# Nanobody replacements against a carboxymuconolactone decarboxylase family protein

Target, a carboxymuconolactone decarboxylase family protein from Pseudomonadota: MTGSAPELAPPGGWRSTDVPRIVPLTLPQLGWPLRTLLVLAGQWGRKRTGTAVVPDVFLLLMRQRRLFWPWLRFASRLMPYGTLDRRDAELVILRVGWNCRCRYEWGQHVQIGLRAGLSAQDIARIAEGPDAPGWTPRRSALLQAADDLHRAREIAAATWQRLAEHYTSPQLIEIGMLIGHYEMLAGVLNSVGLPLETHTDAALAQTPGLGSRPGAAGDV

Starting nanobody, numbered sequentially: QVQLQESGGGLVQAGGSLRLSCAASGSISSLDAVDWDRQAPGKQRELVATIYGSGVILYADSVKGRFTISRDNAKNTVYLQMNSLKPEDTAVYYCNADQWVTRIILVNYWGQGTQVTVSS

Backbone model:
């Protein structure tokens, strides 16, 4: 019997479909250059205990090859190569995933946020929102900007003024693009119904303060 | 490229301590996360502890306060200090690690496992 609390979820729950409407590419369906790279990355050295994977979002988006590579270059300039602190960028992305009720975006970015240096407590507080106690003015304003764009397609004047105390004009544009990009991505992911990969699902269930689904952890 | 080797398992009486080591063949500072998992006979594999490259540490509720994960970059080793051991801690303990090698490719490495047996 686990002692885990029920999984933390937004009001209305995570969006889902019965089955994914589009299935991500599989290893045989990849072009041989990428397939070869994955094999080499997973089998380098004598031991065969390493594996190489591409997160399912990339394998899904690769089905539209014409858009995938330009999209990856653009997305990389927002994260991880943006001008915002990596932790603040992840804070924004997590809030967008929460607002869009997109479990894939949330679950992946819980892991990426931890790697960037957000604590599990920070992540739980992102779910509470911009008014939760303990935020700096900068982070509260970033969360509010995500909420404003989600609800109204505009960062409100008061929120903009708060952001402008911390960010240059190019950075304010970048914040809007970051939020809008992840809103777009959440929309695609929710429409497809892309589930978290098994290992990411397990990792989410094991993150303190975020609860778990019955049977999600440890299925091998 | 990284290979992981666990050591330090064995038989111990309830209430005792063991320290597991996970030695990496490459630089451990390049790994994005290192986990200790365990699997008892007939049970699902469960996460015990994680240490991220950022320094963030997570523990399963069942071991919090009793186990401590740490790393030593100079020795390329991650440790799991297990205190106040209980018979329920009996399992094979696995070290595993993640590394982003490109923008879209994540590599996961697993060790072979080390047996921990806690007698009552």
């Amino acid at each position: 019997m686990t002692g885990s609390a029920p999984e933390l979820a937004p009001p209305g729950g995570w969006r889902s479909t019965d089955v994914p409407r589009i299935v991500p590419l599989t290893l045989p369906q990849l072009g041989w250059p990428l397939r070869t790279l994955l094999v080499l990355a997973g089998q380098w050295g004598r031991k065969r205990t390493g594996t190489a994977v591409v997160p399912d979002v990339f394998l899904l988006l690769m089905r539209q090859r014409r858009l995938f590579w330009p999209w990856l270059r653009f997305a990389s300039r927002l994260m991880p190569y943006g001008t915002l602190d990596r932790r603040d960028a992840e804070l924004v992305i997590l809030r967008v995933g929460w607002n869009c009720r997109c479990r894939y975006e949330w679950g992946q970015h819980v892991q990426i946020g931890l790697r960037a240096g957000l604590s599990a407590q920070d992540i739980a507080r992102i779910a509470e929102g911009p008014d939760a106690p303990g935020w700096t003015p900068r982070r509260s304003a970033l969360l509010q900007a995500a909420d404003d764009l989600h609800r109204a397609r505009e960062i409100a004047a008061a929120t903009w003024q708060r952001l402008a105390e911390h960010y240059t004009s190019p950075q304010l544009i970048e914040i809007g693009m970051l939020i809008g990009h992840y809103e777009m991505l959440a929309g695609v992911l929710n429409s497809v119904g892309l589930p978290l990969e098994t290992h990411t699902d397990a990792a989410l269930a094991q993150t303190p303060g975020l609860g778990s689904r019955p049977g999600a952890a440890g299925d091998v | 490229q990284v290979q992981l080797q666990e050591s330090g398992g064995g038989l111990v009486q309830a209430g005792g301590s063991l320290r597991l080591s996970c030695a990496a063949s490459g630089s451990i500072s390049s790994l994005d996360a290192v986990d200790w998992d365990r699997q008892a006979p007939g049970k699902q594999r469960e996460l015990v502890a994680t240490i991220y490259g950022s320094g963030v540490i997570l523990y399963a509720d069942s071991v919090k306060g009793r186990f401590t994960i740490s790393r030593d970059n100079a020795k390329n080793t991650v440790y799991l200090q297990m205190n106040s051991l209980k018979p329920e801690d009996t399992a094979v303990y696995y070290c595993n690690a993640d590394q982003w090698v490109t923008r879209i490719i994540l590599v996961n490495y697993w060790g072979q496992g080390t047996q921990v047996t806690v007698s009552s």

All structures and binding effects here are predicted by computation rather than measured experimentally.

## Design 1

Would you expect Leu106→Met + Val107→Gly in the starting nanobody, the initial reference, to destabilise the complex?

Yes, it is predicted to be greatly destabilised. In the reference's CDR3, Leu106 forms a backbone hydrogen bond with target Val53, while Val107 rests against target Ala41 and Ala52. The variant cannot be placed reliably. Glycine may loosen this strand pairing, but either replacement could be responsible.

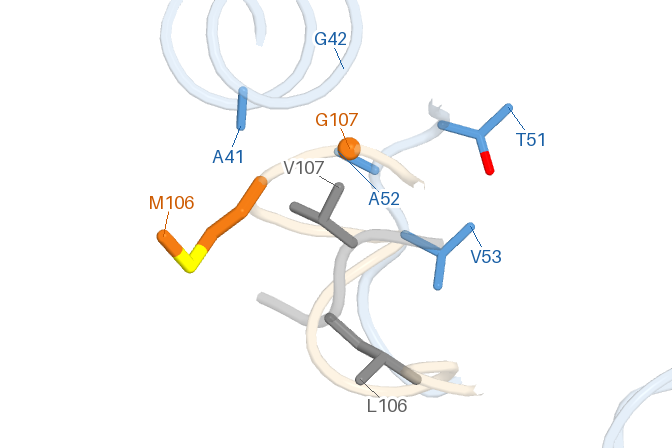
Leu106→Met + Val107→Gly on the reference pose near target Ala41, Ala52 and Val53, with old side chains gray, new ones orange and target residues blue. In every panel, a dashed line is a polar contact in that particular model; the discussion ignores those that don't recur across predictions.

## Design 2

Where does Tyr52→Phe land relative to the reference?

Far below it in predicted binding. Tyr52 in CDR2 hydrogen-bonds to target Gln111 and lies against target Leu114 and Arg115. Phenylalanine lacks only the hydroxyl, suggesting that this group matters, though no dependable pose shows how.

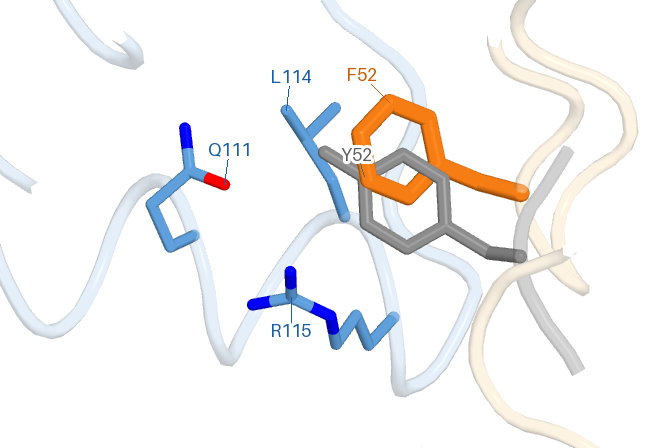
Tyr52→Phe beside target Gln111, Leu114 and Arg115.

## Design 3

Does Val107→Asn make this nanobody a weaker binder?

Yes, it is predicted to be much weaker, with an uncertain pose. Valine favors extended strands and suits the small, nonpolar target residues Ala41 and Ala52. A polar amide probably serves both roles poorly.

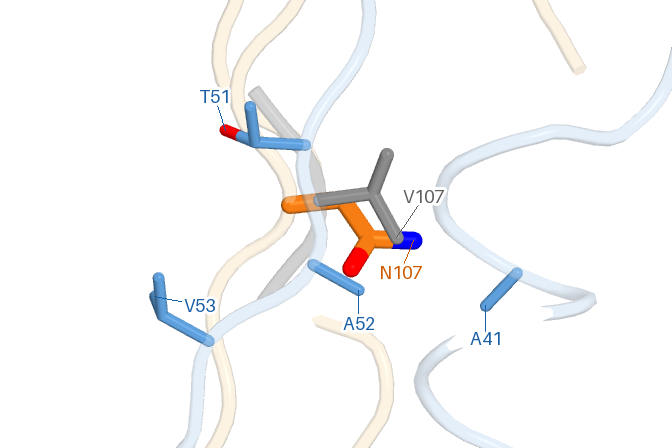
Val107→Asn on the reference pose near target Ala41 and Ala52.

## Design 4

Would you expect Ser54→Val + Leu106→Ile to destabilise the complex?

Yes, modelled stability falls sharply, and no clear pose emerges. Ser54 in CDR2 hydrogen-bonds to the backbone of target Leu114, which valine's side chain cannot do. Isoleucine also changes the branching beside target Val53, so either replacement may contribute.

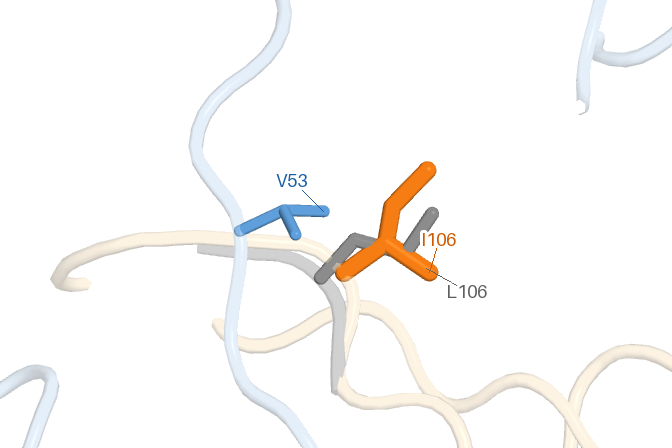
Leu106→Ile on the reference pose beside target Val53.

## Design 5

Where does Ile104→Leu stand against the reference?

Below it in predicted binding. Ile104 in CDR3 touches the target's helical residues Phe58 and Leu72. Leucine is similarly sized and hydrophobic, so shape may matter, but its contacts are uncertain.

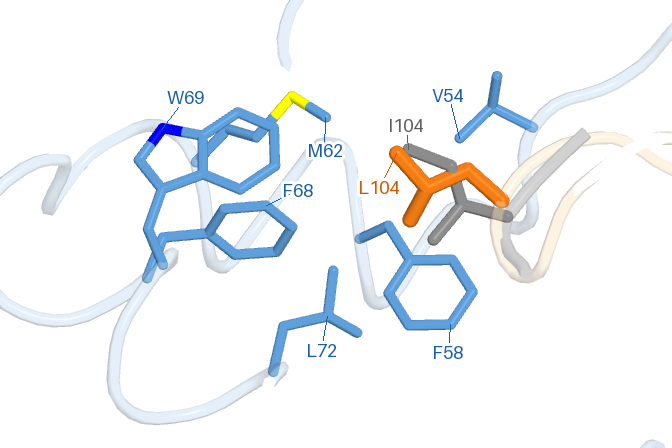
Ile104→Leu near target Phe58, Trp69 and Leu72.

## Design 6

Might Ile105→Pro + Tyr109→Ser weaken binding?

Yes, predicted binding is far weaker, without a trustworthy pose. In CDR3, Ile105 meets target Leu37 and Leu38, while Tyr109 grazes target Thr49 and Gly50. Proline may distort the loop, and serine removes an aromatic surface; their effects cannot be separated.

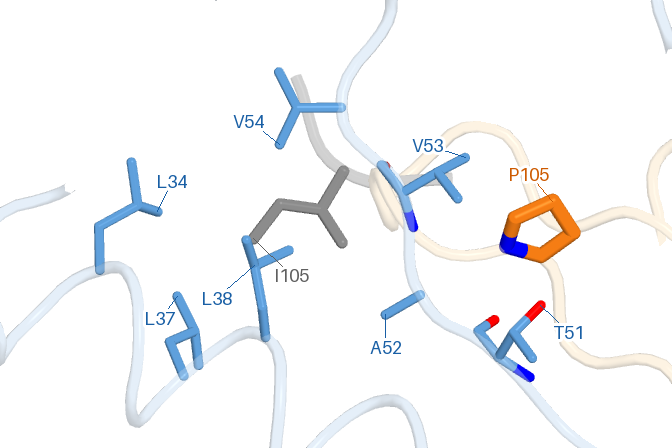
Ile105→Pro on the reference pose near target Leu34, Leu37 and Leu38.

## Design 7

Would you expect Leu58→Ile + Arg103→Met to destabilise the complex?

No, it is predicted to be stabilised, and this design becomes the reference. In CDR2, Ile58 keeps leucine's contacts with target Leu114 and Pro208 but loses Thr207. In CDR3, Arg103 touches target Leu72 and Pro80 and hydrogen-bonds to Ser76 and the Met79 backbone, whereas Met103 simply rests against Ser76.

These losses do not explain the gain. Removing a charge from a largely nonpolar patch may help, but neither replacement is tested alone.

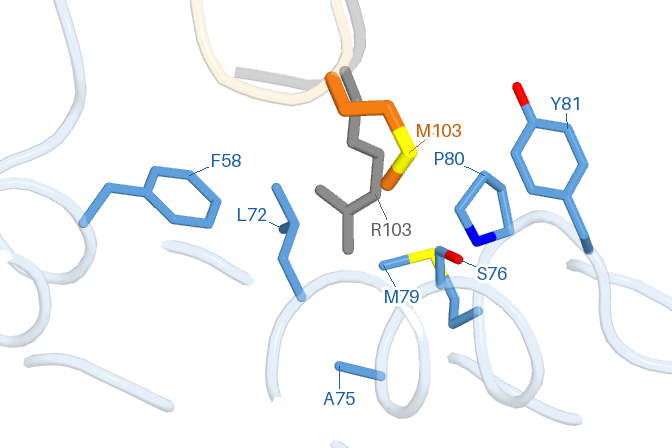
Arg103→Met near target Leu72, Ser76, Met79 and Pro80.

## Design 8

Where does Tyr52→Thr + Leu106→Met land relative to the reference?

Far below it in predicted binding, with its placement unresolved. Threonine probably cannot cover target Leu114 and Arg115 as the tyrosine ring does. Methionine could in principle keep the backbone bond to target Val53, but its own effect is unknown.

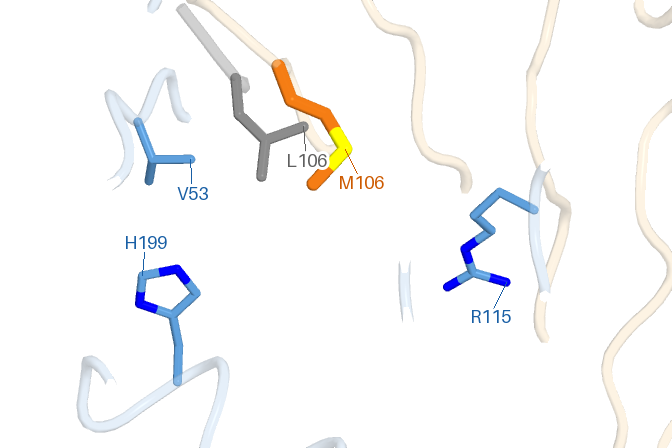
Leu106→Met near target Val53, Arg115 and His199.

## Design 9

Does Tyr59→Leu + Tyr109→Lys make a weaker binder?

Yes, a much weaker one is predicted. Tyr59 in CDR2 only brushes target Pro208, and Tyr109 skims target Ala41, Thr49 and Gly50. Such light contacts do not explain the drop, and the variant offers no reliable pose.

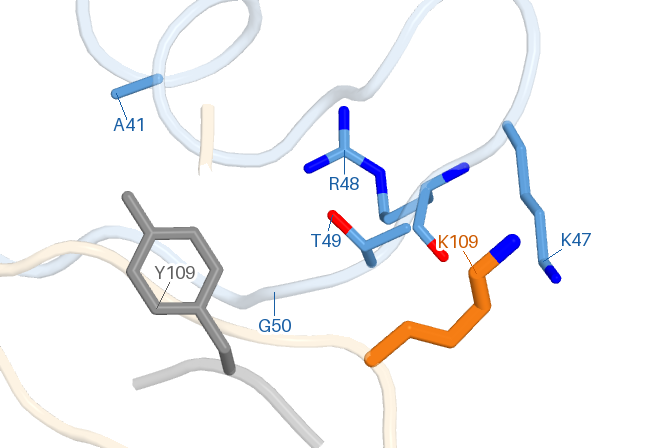
Tyr109→Lys on the reference pose near target Arg48, Thr49 and Gly50.

## Design 10

Would you expect Tyr109→Met to destabilise the complex?

Yes, computed stability falls. Methionine still grazes target Thr49 and Gly50 but no longer reaches Ala41. Elsewhere, binder Gln1 and Val2 lose hydrogen bonds to target Leu40 and Thr49, respectively, and binder Gln3 loses contact with Thr49. The tyrosine ring may help position the nanobody's N-terminus.

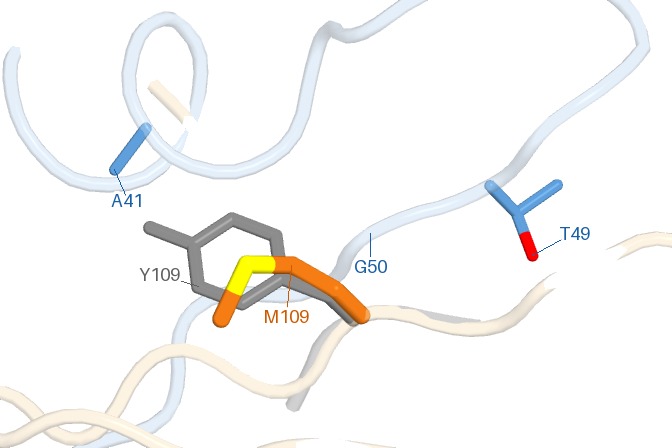
Tyr109→Met beside target Ala41, Thr49 and Gly50.

## Design 11

Where does Tyr59→Phe + Ile104→Leu stand against the reference?

Below it in predicted binding. Phe59, like tyrosine, hardly reaches target Pro208. Leu104 retains target Phe58 and Leu72 and adds Trp69. The contacts do not explain the decline, though it agrees with Ile104→Leu alone in design 5.

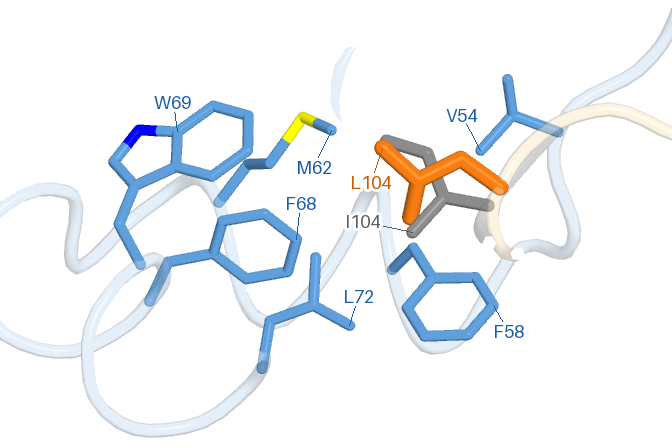
Ile104→Leu among target Phe58, Trp69 and Leu72.

## Design 12

Might Asp32→Glu + Val56→Leu weaken binding?

Yes, predicted binding is far weaker, and the pose is uncertain. Asp32 in CDR1 lies against target Arg115, and Val56 in CDR2 against target Gly117. Both replacements preserve chemistry but add length, which may crowd this surface.

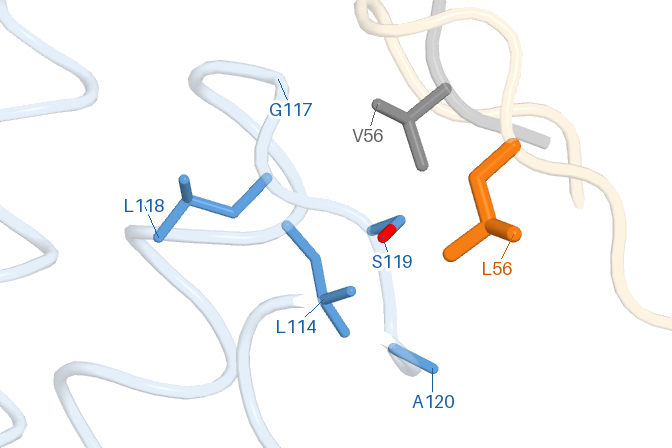
Val56→Leu near target Leu114, Gly117 and Leu118.

## Design 13

Would you expect Ile104→Trp + Ile105→Val to destabilise the complex?

No, modelled stability rises, and this design becomes the reference. Trp104 keeps target Phe58 and Leu72 and also reaches Leu34, Val54, Met62 and Trp69. The smaller Val105 retains target Leu38 but gives up Leu34 and Leu37. Binder Met103 gains target Ala75, while binder Trp110 loses target Arg48.

The broad indole plausibly fills a hydrophobic pocket better than isoleucine or leucine, although the gain belongs to the pair.

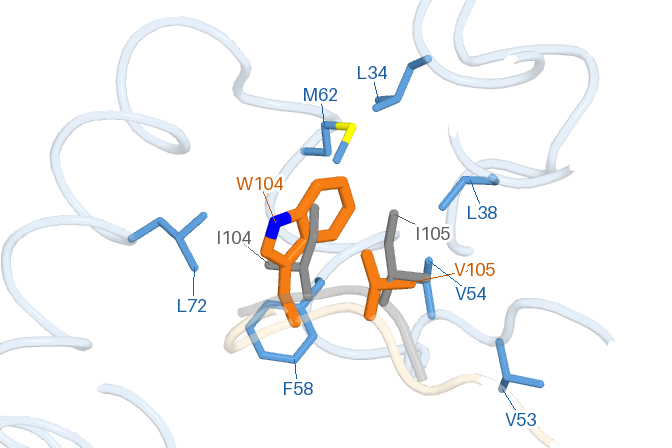
Ile104→Trp + Ile105→Val among target Leu34, Leu38, Phe58, Met62 and Leu72.

## Design 14

Where does Tyr52→Arg land relative to the reference?

Far below it in predicted binding, with no settled pose. Arginine removes the ring lying against target Leu114 and Arg115 and may repel the latter. Together with the phenylalanine and threonine variants, this suggests that the site prefers both ring and hydroxyl.

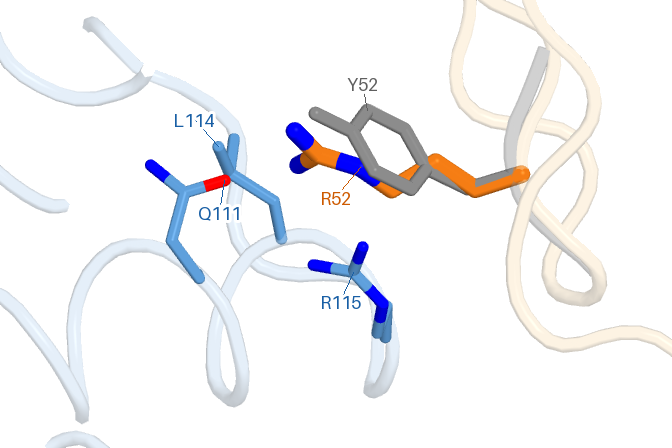
Tyr52→Arg on the reference pose near target Gln111, Leu114 and Arg115.

## Design 15

Does Trp100→Phe + Tyr109→Thr make a weaker binder?

Yes, it is predicted to be much weaker and cannot be positioned reliably. Trp100 in CDR3 rests on target Pro55, while Tyr109 lightly touches target Ala41, Thr49 and Gly50. Shrinking either aromatic side chain could cost packing or loop support.

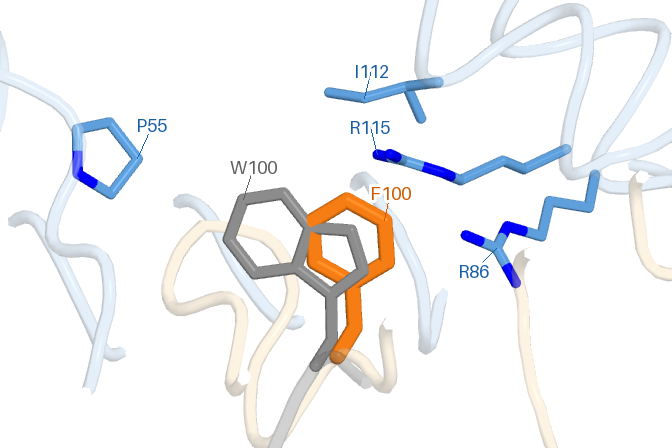
Trp100→Phe near target Pro55, Ile112 and Arg115.

## Design 16

Would you expect Asn108→Arg to destabilise the complex?

No, it is predicted to be stabilised, and this design becomes the reference. Arg108 in CDR3 preserves the backbone hydrogen bond with target Thr51 and adds packing and a hydrogen bond with target His199. Its longer reach probably explains the gain, even though binder Gln3 loses contact with target Trp44.

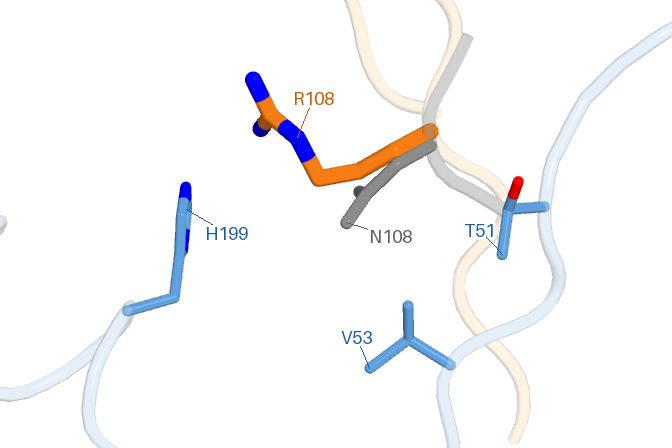
Asn108→Arg near target Thr51, Val53 and His199.

## Design 17

Where does Leu106→Arg + Tyr109→Leu stand against the reference?

Far below it in predicted binding. Arg106 keeps the backbone bond to target Val53 but brings positive charge close to target Arg115. Leu109 touches only target Thr49, where tyrosine now also covers Arg48 and Gly50. Binder Ile58 and Val105 lose target Leu114 and Leu38, respectively, and binder Arg108 loses its hydrogen bond to target His199. Repulsion and reduced packing may both unsettle the interface.

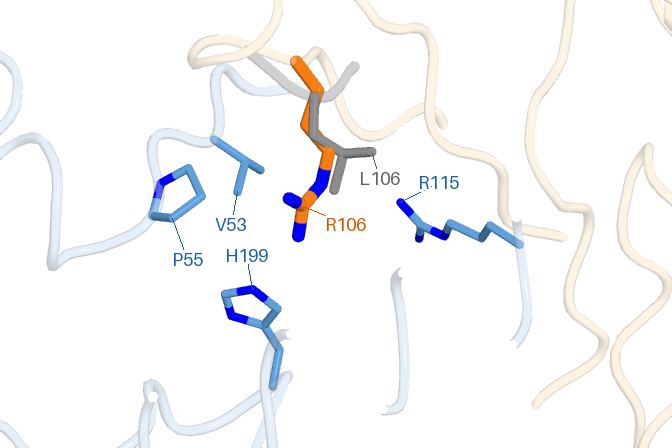
Leu106→Arg near target Val53, Arg115 and His199.

## What this target wants from a binder

Design 16 is best overall, with predicted binding far better than the start. It carries Leu58→Ile + Arg103→Met + Ile104→Trp + Ile105→Val + Asn108→Arg.

Its sequence: QVQLQESGGGLVQAGGSLRLSCAASGSISSLDAVDWDRQAPGKQRELVATIYGSGVIIYADSVKGRFTISRDNAKNTVYLQMNSLKPEDTAVYYCNADQWVTMWVLVRYWGQGTQVTVSS

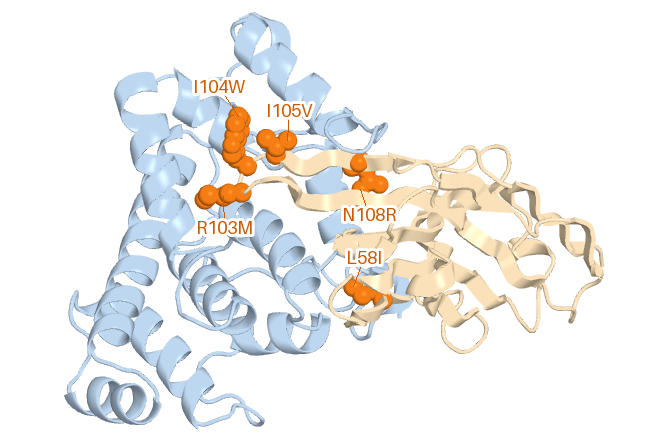
The final complex, with the target pale blue, the binder pale orange and the replaced side chains as orange spheres.

The predictions favor a CDR3 that joins hydrophobic packing to strand pairing. Binder Trp104, accompanied by the smaller Val105, occupies the pocket around target Phe58 and Leu72. Uncharged Met103, favored together with Ile58, lies near target Ser76. The backbones of binder Leu106 and Arg108 pair with target Val53 and Thr51, with nonpolar Val107 between them and the long arginine side chain reaching target His199.

Around target Leu114 and Arg115, the favored binder keeps aromatic Tyr52, hydrogen-bonding Ser54, compact Asp32 and Val56, and the salt bridge from Asp98, which is never varied. It also retains the rings of Trp100 and Tyr109.

The predictions argue against replacing binder Tyr52 or Tyr109, and against leucine at 104 or asparagine at 107. On the less certain evidence of paired replacements, they also discourage proline at 105, glycine at 107 and positive charge at 106, beside target Arg115.